# Reading a nanobody interface on a FeoA-like protein

The nanobody covers a surface where helices lie beside strands, mixing hydrophobic and charged side chains. Its target is a ferrous iron transporter FeoA-like domain-containing protein from Bacillota. All structures and binding effects here are computed, not measured.

Target: MPLSMCQIGSTVILKDFMLSPELINRLYCLGMIKGAFIKVISVEYNGPMTIELLGSKIALGYDIISNIQVVTSKYHS

Starting nanobody: EVQLLESGGGLVQPGGSLRLSCAASGFTFSDYAMSWVRQAPGKGPEWVSGIQGSSGTPAYAASVKGRFTISRDNSKNTLYLQMNSLRAEDTAVYYCAREAIDRDISMGSPRGQGTLVTVSS

This is the structural model for those sequences.
């Protein structure tokens, strides 16, 4: 499912990207690798989502989060 | 209130160096990934570099990789950008910001007032 559809407070697992290689490299350098745990901290209406990754908060635009595929964490939600 | 204050800009010749600083307050600095974004006259904003809060792992745009070094001192709530081998195309206002990744750049992201870097002979 797209990260854009995740609820605030959920923890999800990064599966894949549908983004340009430049954006993917930017995300990789911040620790967004396949299998990484992402916690959804806040979502602004039609604006960015703030996530927590490796203990750091990062804001992601809507066009970024709609192109990130995640799976739910069955045993942690 | 989130406040970010950039400094260290100026006029420099091509091939020269500058070090930018950003003083942060109003939030827990070490909790946030931080970035430098620049805007040349008449152009849209361009992401330059970012750095992870906890690990300090840096990332760079291809246009600056190998010439610029981002760093942070979490004990001083300060972000830095060491700029070497400066070129005319590096002329821009440089902004310190909490890292926000989008295609339409930084609407609503907290950022400072900026510091002007002019690279000219």
């Amino acid at each position: 499912m797209p990260l854009s559809m995740c609820q605030i407070g959920s923890t999800v697992i990064l599966k894949d990207f549908m983004l340009s290689p430049e954006l993917i490299n930017r995300l990789y350098c911040l620790g967004m690798i396949k299998g990484a745990f992402i916690k959804v901290i806040s979502v602004e209406y039609n604006g960015p989502m703030t996530i927590e990754l490796l203990g750091s908060k990062i804001a992601l635009g809507y066009d970024i989060i709609s192109n990130i595929q995640v799976v739910t964490s069955k045993y942690h939600s | 209130e989130v406040q970010l204050l950039e400094s260290g800009g100026g006029l420099v010749q091509p091939g020269g160096s500058l070090r930018l600083s950003c003083a942060a307050s109003g939030f827990t600095f070490s909790d946030y990934a931080m970035s430098w974004v620049r805007q040349a006259p008449g152009k849209g904003p361009e992401w330059v570099s970012g750095i992870q809060g906890s690990s300090g792992t840096p990332a760079y745009a291809a246009s600056v990789k190998g010439r610029f070094t981002i760093s942070r001192d979490n004990s001083k709530n300060t972000l830095y950008l060491q700029m070497n081998s400066l070129r005319a195309e590096d002329t821009a206002v440089y902004y310190c910001a909490r890292e926000a990744i989008d295609r339409d750049i930084s609407m609503g992201s907290p950022r400072g007032q900026g510091t002007l870097v002019t690279v000219s002979s």

Numbering is sequential along each chain, not by an antibody scheme. Each mutant is made from and compared with the template, the best design so far.

## CDR1 and CDR3 along the target strand

What does Y32L do in CDR1?

Result: It ranks lower. The tyrosine rests against target Lys57, but the mutant cannot be placed reliably, so a need for aromatic surface is only an inference.

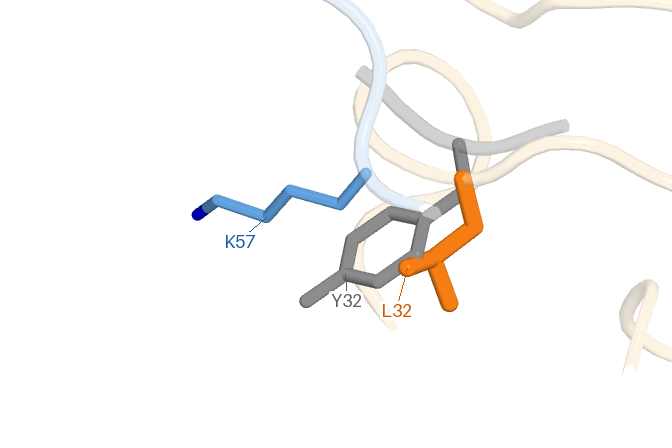
Y32L beside target Lys57, with the old side chain gray, the new one orange and the target blue. Throughout, dashed lines are the polar contacts of just the one model drawn; the discussion ignores those that don't recur across predictions.

Can CDR3 take a shorter acid, E99D?

Result: Predicted affinity is lower. The glutamate forms a salt bridge with target Arg26, touches Leu30 and pairs its backbone with that of target Ala59. Aspartate may lack the reach, though no dependable model shows this.

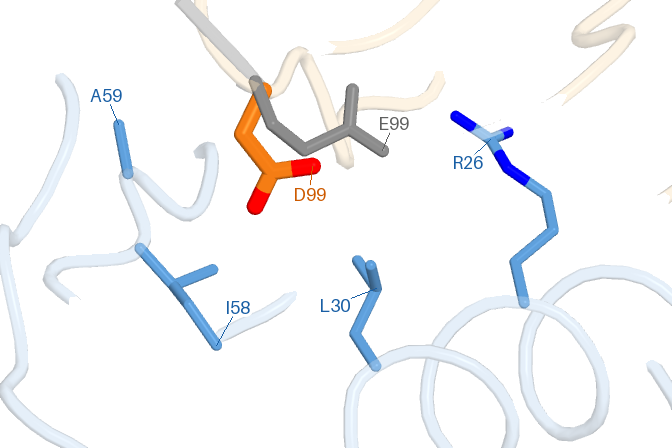
E99D with target Arg26, Leu30, Ile58 and Ala59.

What about A100D next door?

Result: It is predicted to weaken binding. The alanine only grazes target Arg26 and Ala59, and the mutant's placement is uncertain, so contacts leave the drop unexplained.

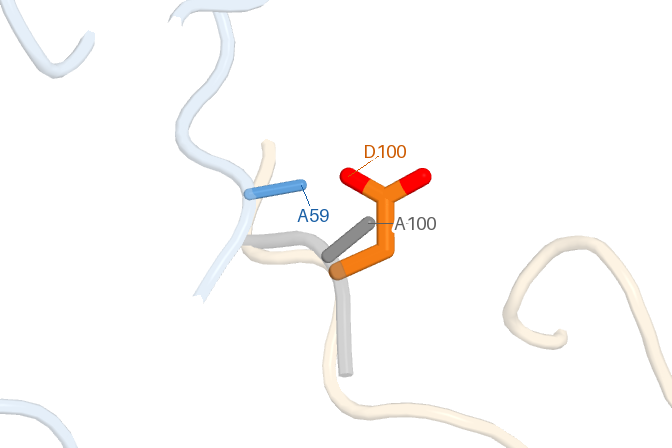
A100D beside target Ala59.

## Around target Ser56, and the CDR3 flank

How does Q52H fare in CDR2?

Result: It ranks far higher and becomes the template. Like glutamine, histidine touches target Leu30 and hydrogen-bonds to its backbone and to Ser56. It also packs against target Leu53, Leu54 and Ser56. The ring probably fills this site better, outweighing a lost hydrogen bond from binder Ser54 to target Ser56.

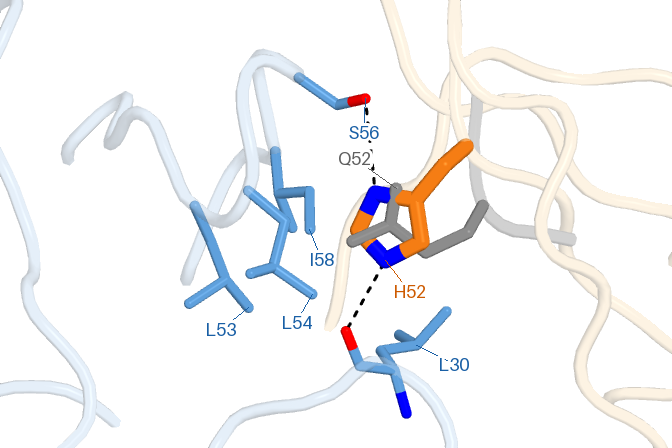
Q52H among target Leu30, Leu53, Leu54 and Ser56.

What follows from A33V in CDR1?

Result: Predicted affinity is about the same, and the template stays. Valine keeps the backbone hydrogen bond with target Lys57 and the contact with Ile58, while reaching Ser56 to no evident benefit.

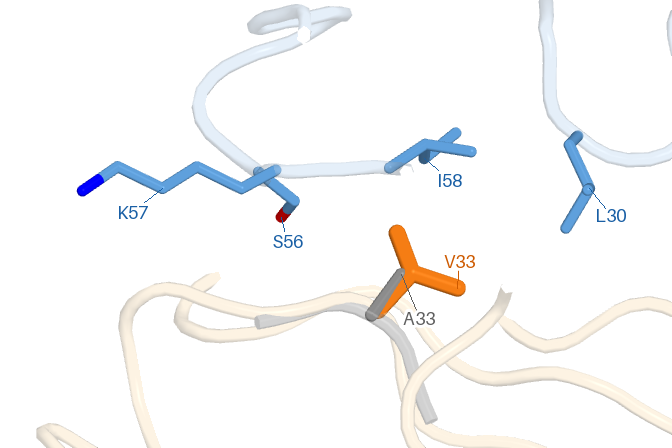
A33V with target Ser56, Lys57 and Ile58.

And with a CDR3 substitution added, as A33V/I105Y?

Result: The modelled interaction gets stronger, and both substitutions are carried forward. Valine behaves as before, which points to the tyrosine, alone or in combination. Yet tyrosine, like isoleucine, merely brushes target Arg26, so its contacts do not explain the gain.

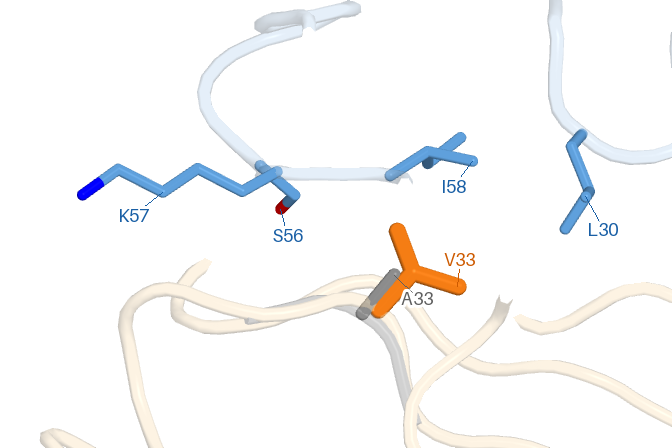
A33V in the double mutant, with target Ser56, Lys57 and Ile58.

What happens with G53N/R103D, spanning CDR2 and CDR3?

Result: This mutant ranks lower. Asparagine keeps glycine's backbone hydrogen bond to target Ser56, but binder His52 trades its own bond to Ser56 for one to the target Leu53 backbone. Aspartate replaces a loosely contacting arginine and puts negative charge near target Asp63. Either change could be responsible.

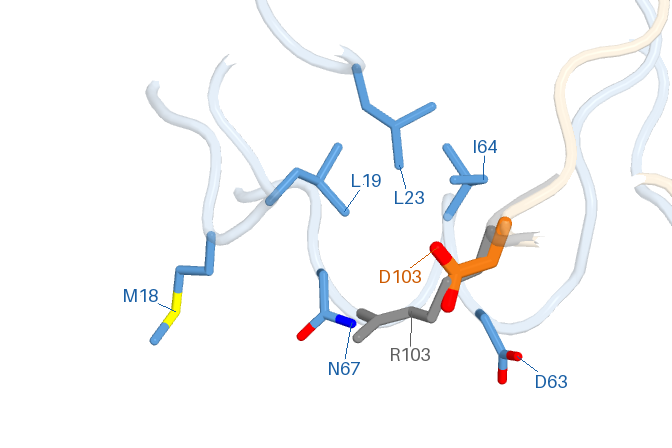
R103D with target Leu23, Asp63, Ile64 and Asn67.

## The helix face and neighbouring strands

How does CDR2 respond to A59V?

Result: Binding is predicted to weaken. Alanine and valine both sit against target Cys29 and Leu30, so the extra bulk finds no new partner and may crowd the helix.

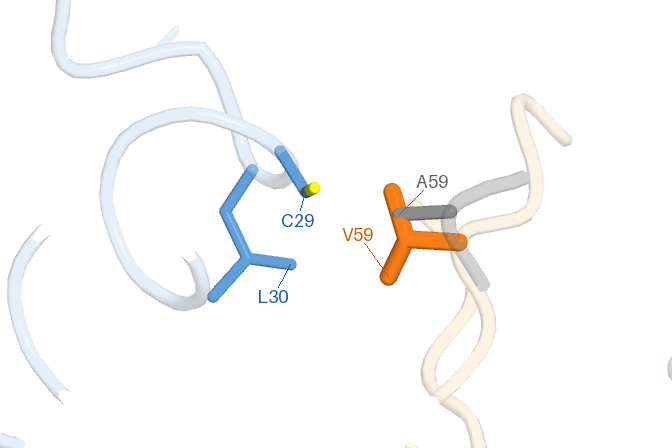
A59V against target Cys29 and Leu30.

What if a CDR3 acid turns hydrophobic, in E99L?

Result: The modelled interaction gets weaker. Leucine preserves the packing on target Leu30 and Ile58 and the backbone pairing, but loses the salt bridge to Arg26. Binder Ala100 and Ile101 also let go of that arginine, suggesting that glutamate holds it in place for them.

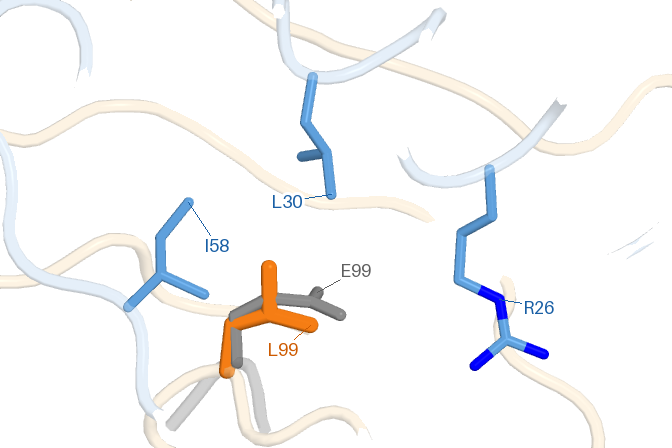
E99L with target Arg26, Leu30 and Ile58.

Does a larger ring, Y32W, suit CDR1?

Result: Predicted affinity is higher, and tryptophan joins the template. Where tyrosine lies against target Lys57, tryptophan also reaches Thr50 and Ile58. A broad, flat side chain seems to suit these strands, consistent with leucine's lower rank.

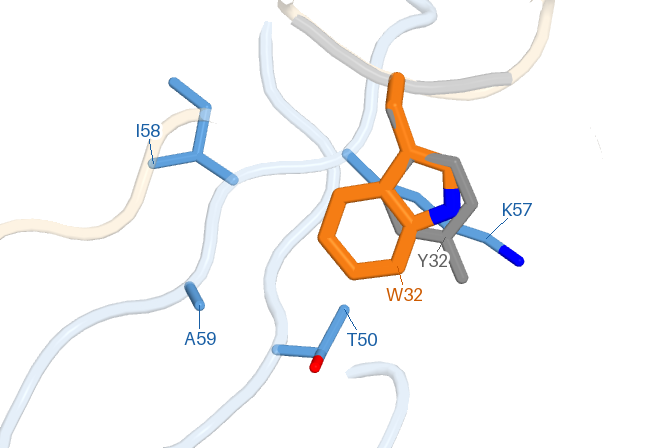
Y32W with target Thr50, Lys57 and Ile58.

Where does A59L in CDR2 rank?

Result: It ranks far lower. Leucine meets the same target residues as alanine, Cys29 and Leu30. The penalty grows from valine to leucine, which implies limited room.

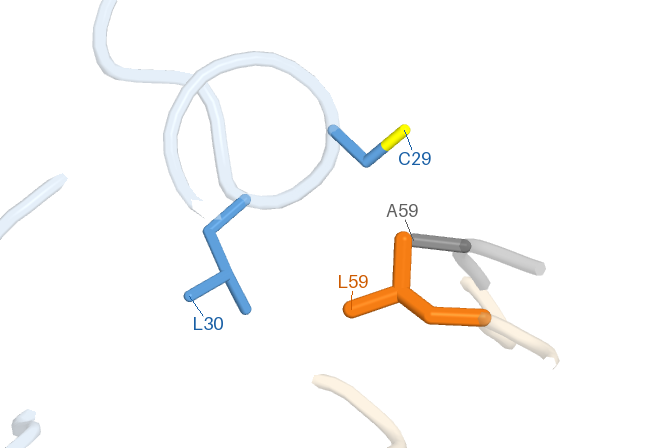
A59L against target Cys29 and Leu30.

What is the effect of G53F in the same loop?

Result: It is predicted to weaken binding greatly. The backbone bond to target Ser56 survives and the ring adds contact with Gly55, so contacts alone give no reason. Glycine may allow a loop shape or close approach that larger residues resist.

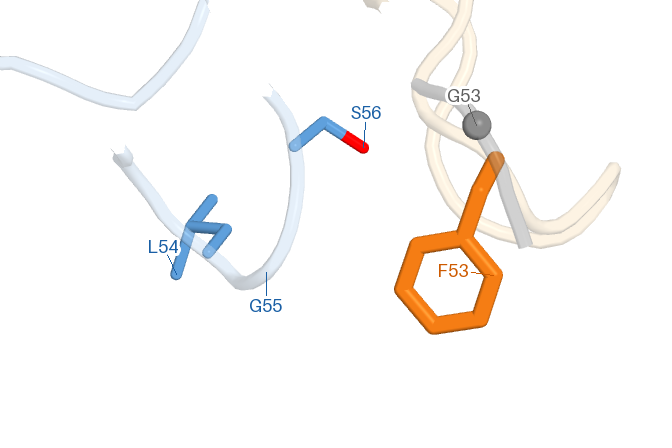
G53F beside target Leu54, Gly55 and Ser56.

What does a charge reversal, E99K, do in CDR3?

Result: Predicted affinity is far lower. Lysine gives up glutamate's salt bridge and backbone pairing, lying against target Pro48 and Ala59 instead of Leu30 and Ile58. Binder Ile101 also loses its backbone bond to target Ala59. Repulsion from target Arg26 is a plausible cause.

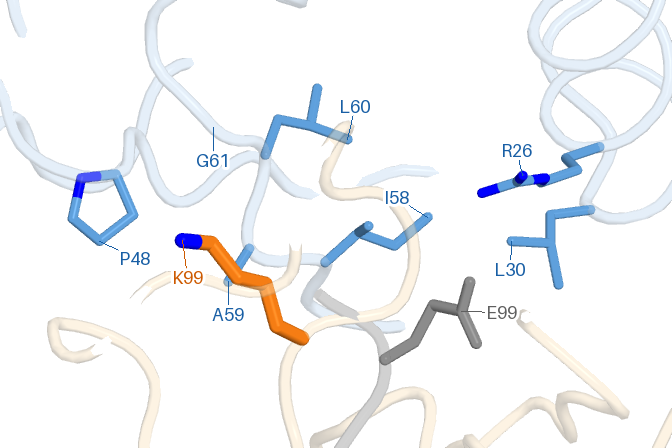
E99K with target Arg26, Leu30, Pro48 and Ala59.

## The hydrophobic groove and its borders

How do two aromatics in CDR3, I101F/M107W, compare?

Result: The pair ranks lower. Isoleucine nestles among target Arg26, Leu27, Leu60 and Ile64. Phenylalanine adds Leu23, Leu30 and Ile58, perhaps overfilling the groove. Binder position 107 makes no lasting target contact with either side chain, but its share of the loss cannot be separated.

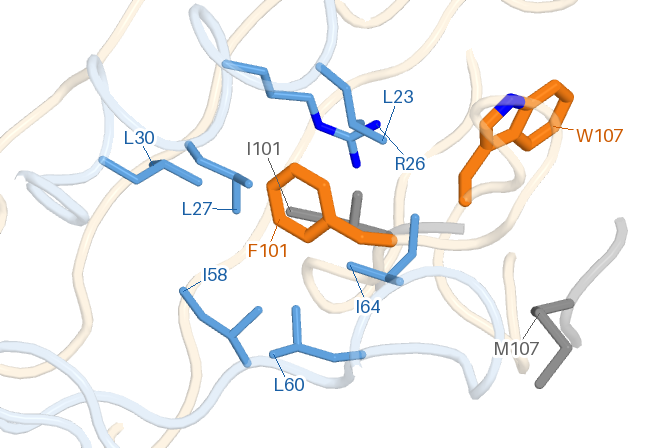
I101F/M107W with target Leu23, Leu27, Leu60 and Ile64.

What comes of removing a CDR3 side chain with D102G?

Result: It is predicted to strengthen binding, giving a new template. Both residues only skim target Asp63 and Ile64, but binder Tyr105 now settles against target Pro48 and Gly61. Glycine may let the loop adjust while removing an acid from the vicinity of Asp63.

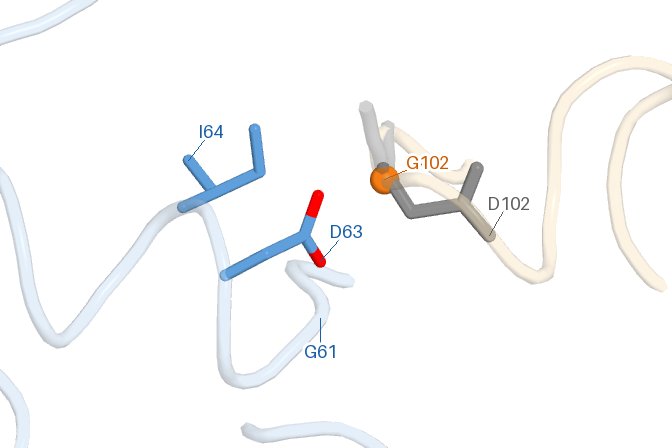
D102G near target Gly61, Asp63 and Ile64.

Does the change of branching in I101L matter?

Result: The ranking is essentially unchanged, and the template keeps isoleucine. Leucine has the same packing partners and the same backbone bonds to target Ala59 and Gly61, so either isomer appears to fit.

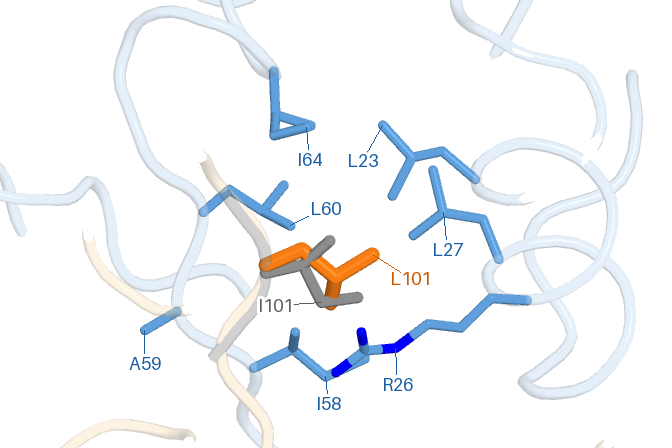
I101L among target Arg26, Leu27, Leu60 and Ile64.

And I101Y at that position?

Result: The modelled interaction gets much weaker. Tyrosine keeps isoleucine's contacts and adds target Leu23 and Ile58, but binder Ala100 loses its hydrogen bond to target Arg26. A bulky ring with a polar tip probably fits this greasy groove poorly.

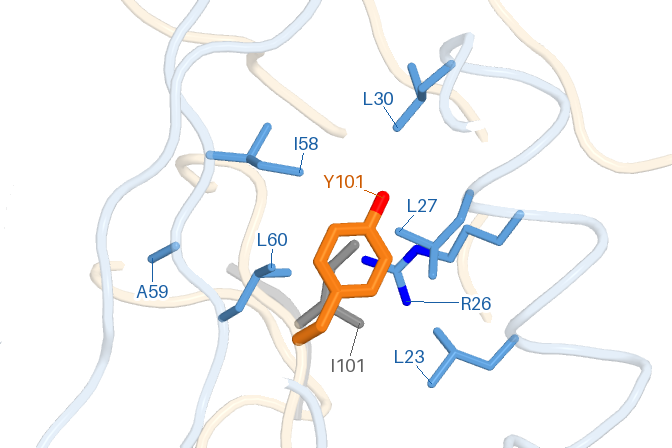
I101Y among target Leu23, Arg26, Leu27 and Ile58.

What does H52N/G53P do in CDR2?

Result: It ranks far lower. Asparagine still hydrogen-bonds to target Ser56 but lacks histidine's packing and its bond to the target Leu30 backbone. Proline, which has no backbone NH, touches Ser56 without glycine's hydrogen bond. Both losses may contribute.

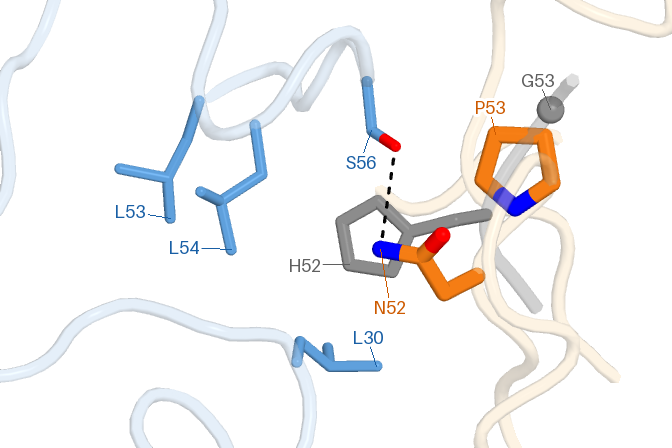
H52N/G53P with target Leu30, Leu53, Leu54 and Ser56.

## The whole interface

The best design carries Y32W/A33V/Q52H/D102G/I105Y. It ranks far higher than the start, and its interface is modelled with confidence.

Its sequence: EVQLLESGGGLVQPGGSLRLSCAASGFTFSDWVMSWVRQAPGKGPEWVSGIHGSSGTPAYAASVKGRFTISRDNSKNTLYLQMNSLRAEDTAVYYCAREAIGRDYSMGSPRGQGTLVTVSS

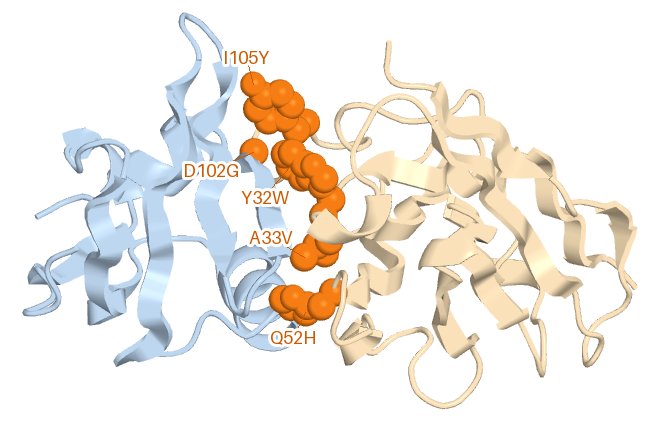
The final complex, with the target pale blue, the binder pale orange and side chains that differ from the start as orange spheres.

The predictions favor a binder whose backbone pairs with the target from Lys57 to Gly61, through binder positions 31, 33, 99 and 101. On that frame they favor glutamate at 99 opposite target Arg26, isoleucine or leucine at 101 in the groove, histidine at 52 between target Leu30 and Ser56, and tryptophan at 32 across the strands.

Small residues are preferred at three binder positions: glycine at 53 and 102, and alanine at 59. Tyrosine at 105 appears helpful, at least alongside valine at 33. The predictions argue against bulk at 53 or 59, aromatic rings at 101, aspartate at 100, and shortening, neutralizing or reversing the acid at 99. Acids near target Asp63 also look unfavorable, though less certainly.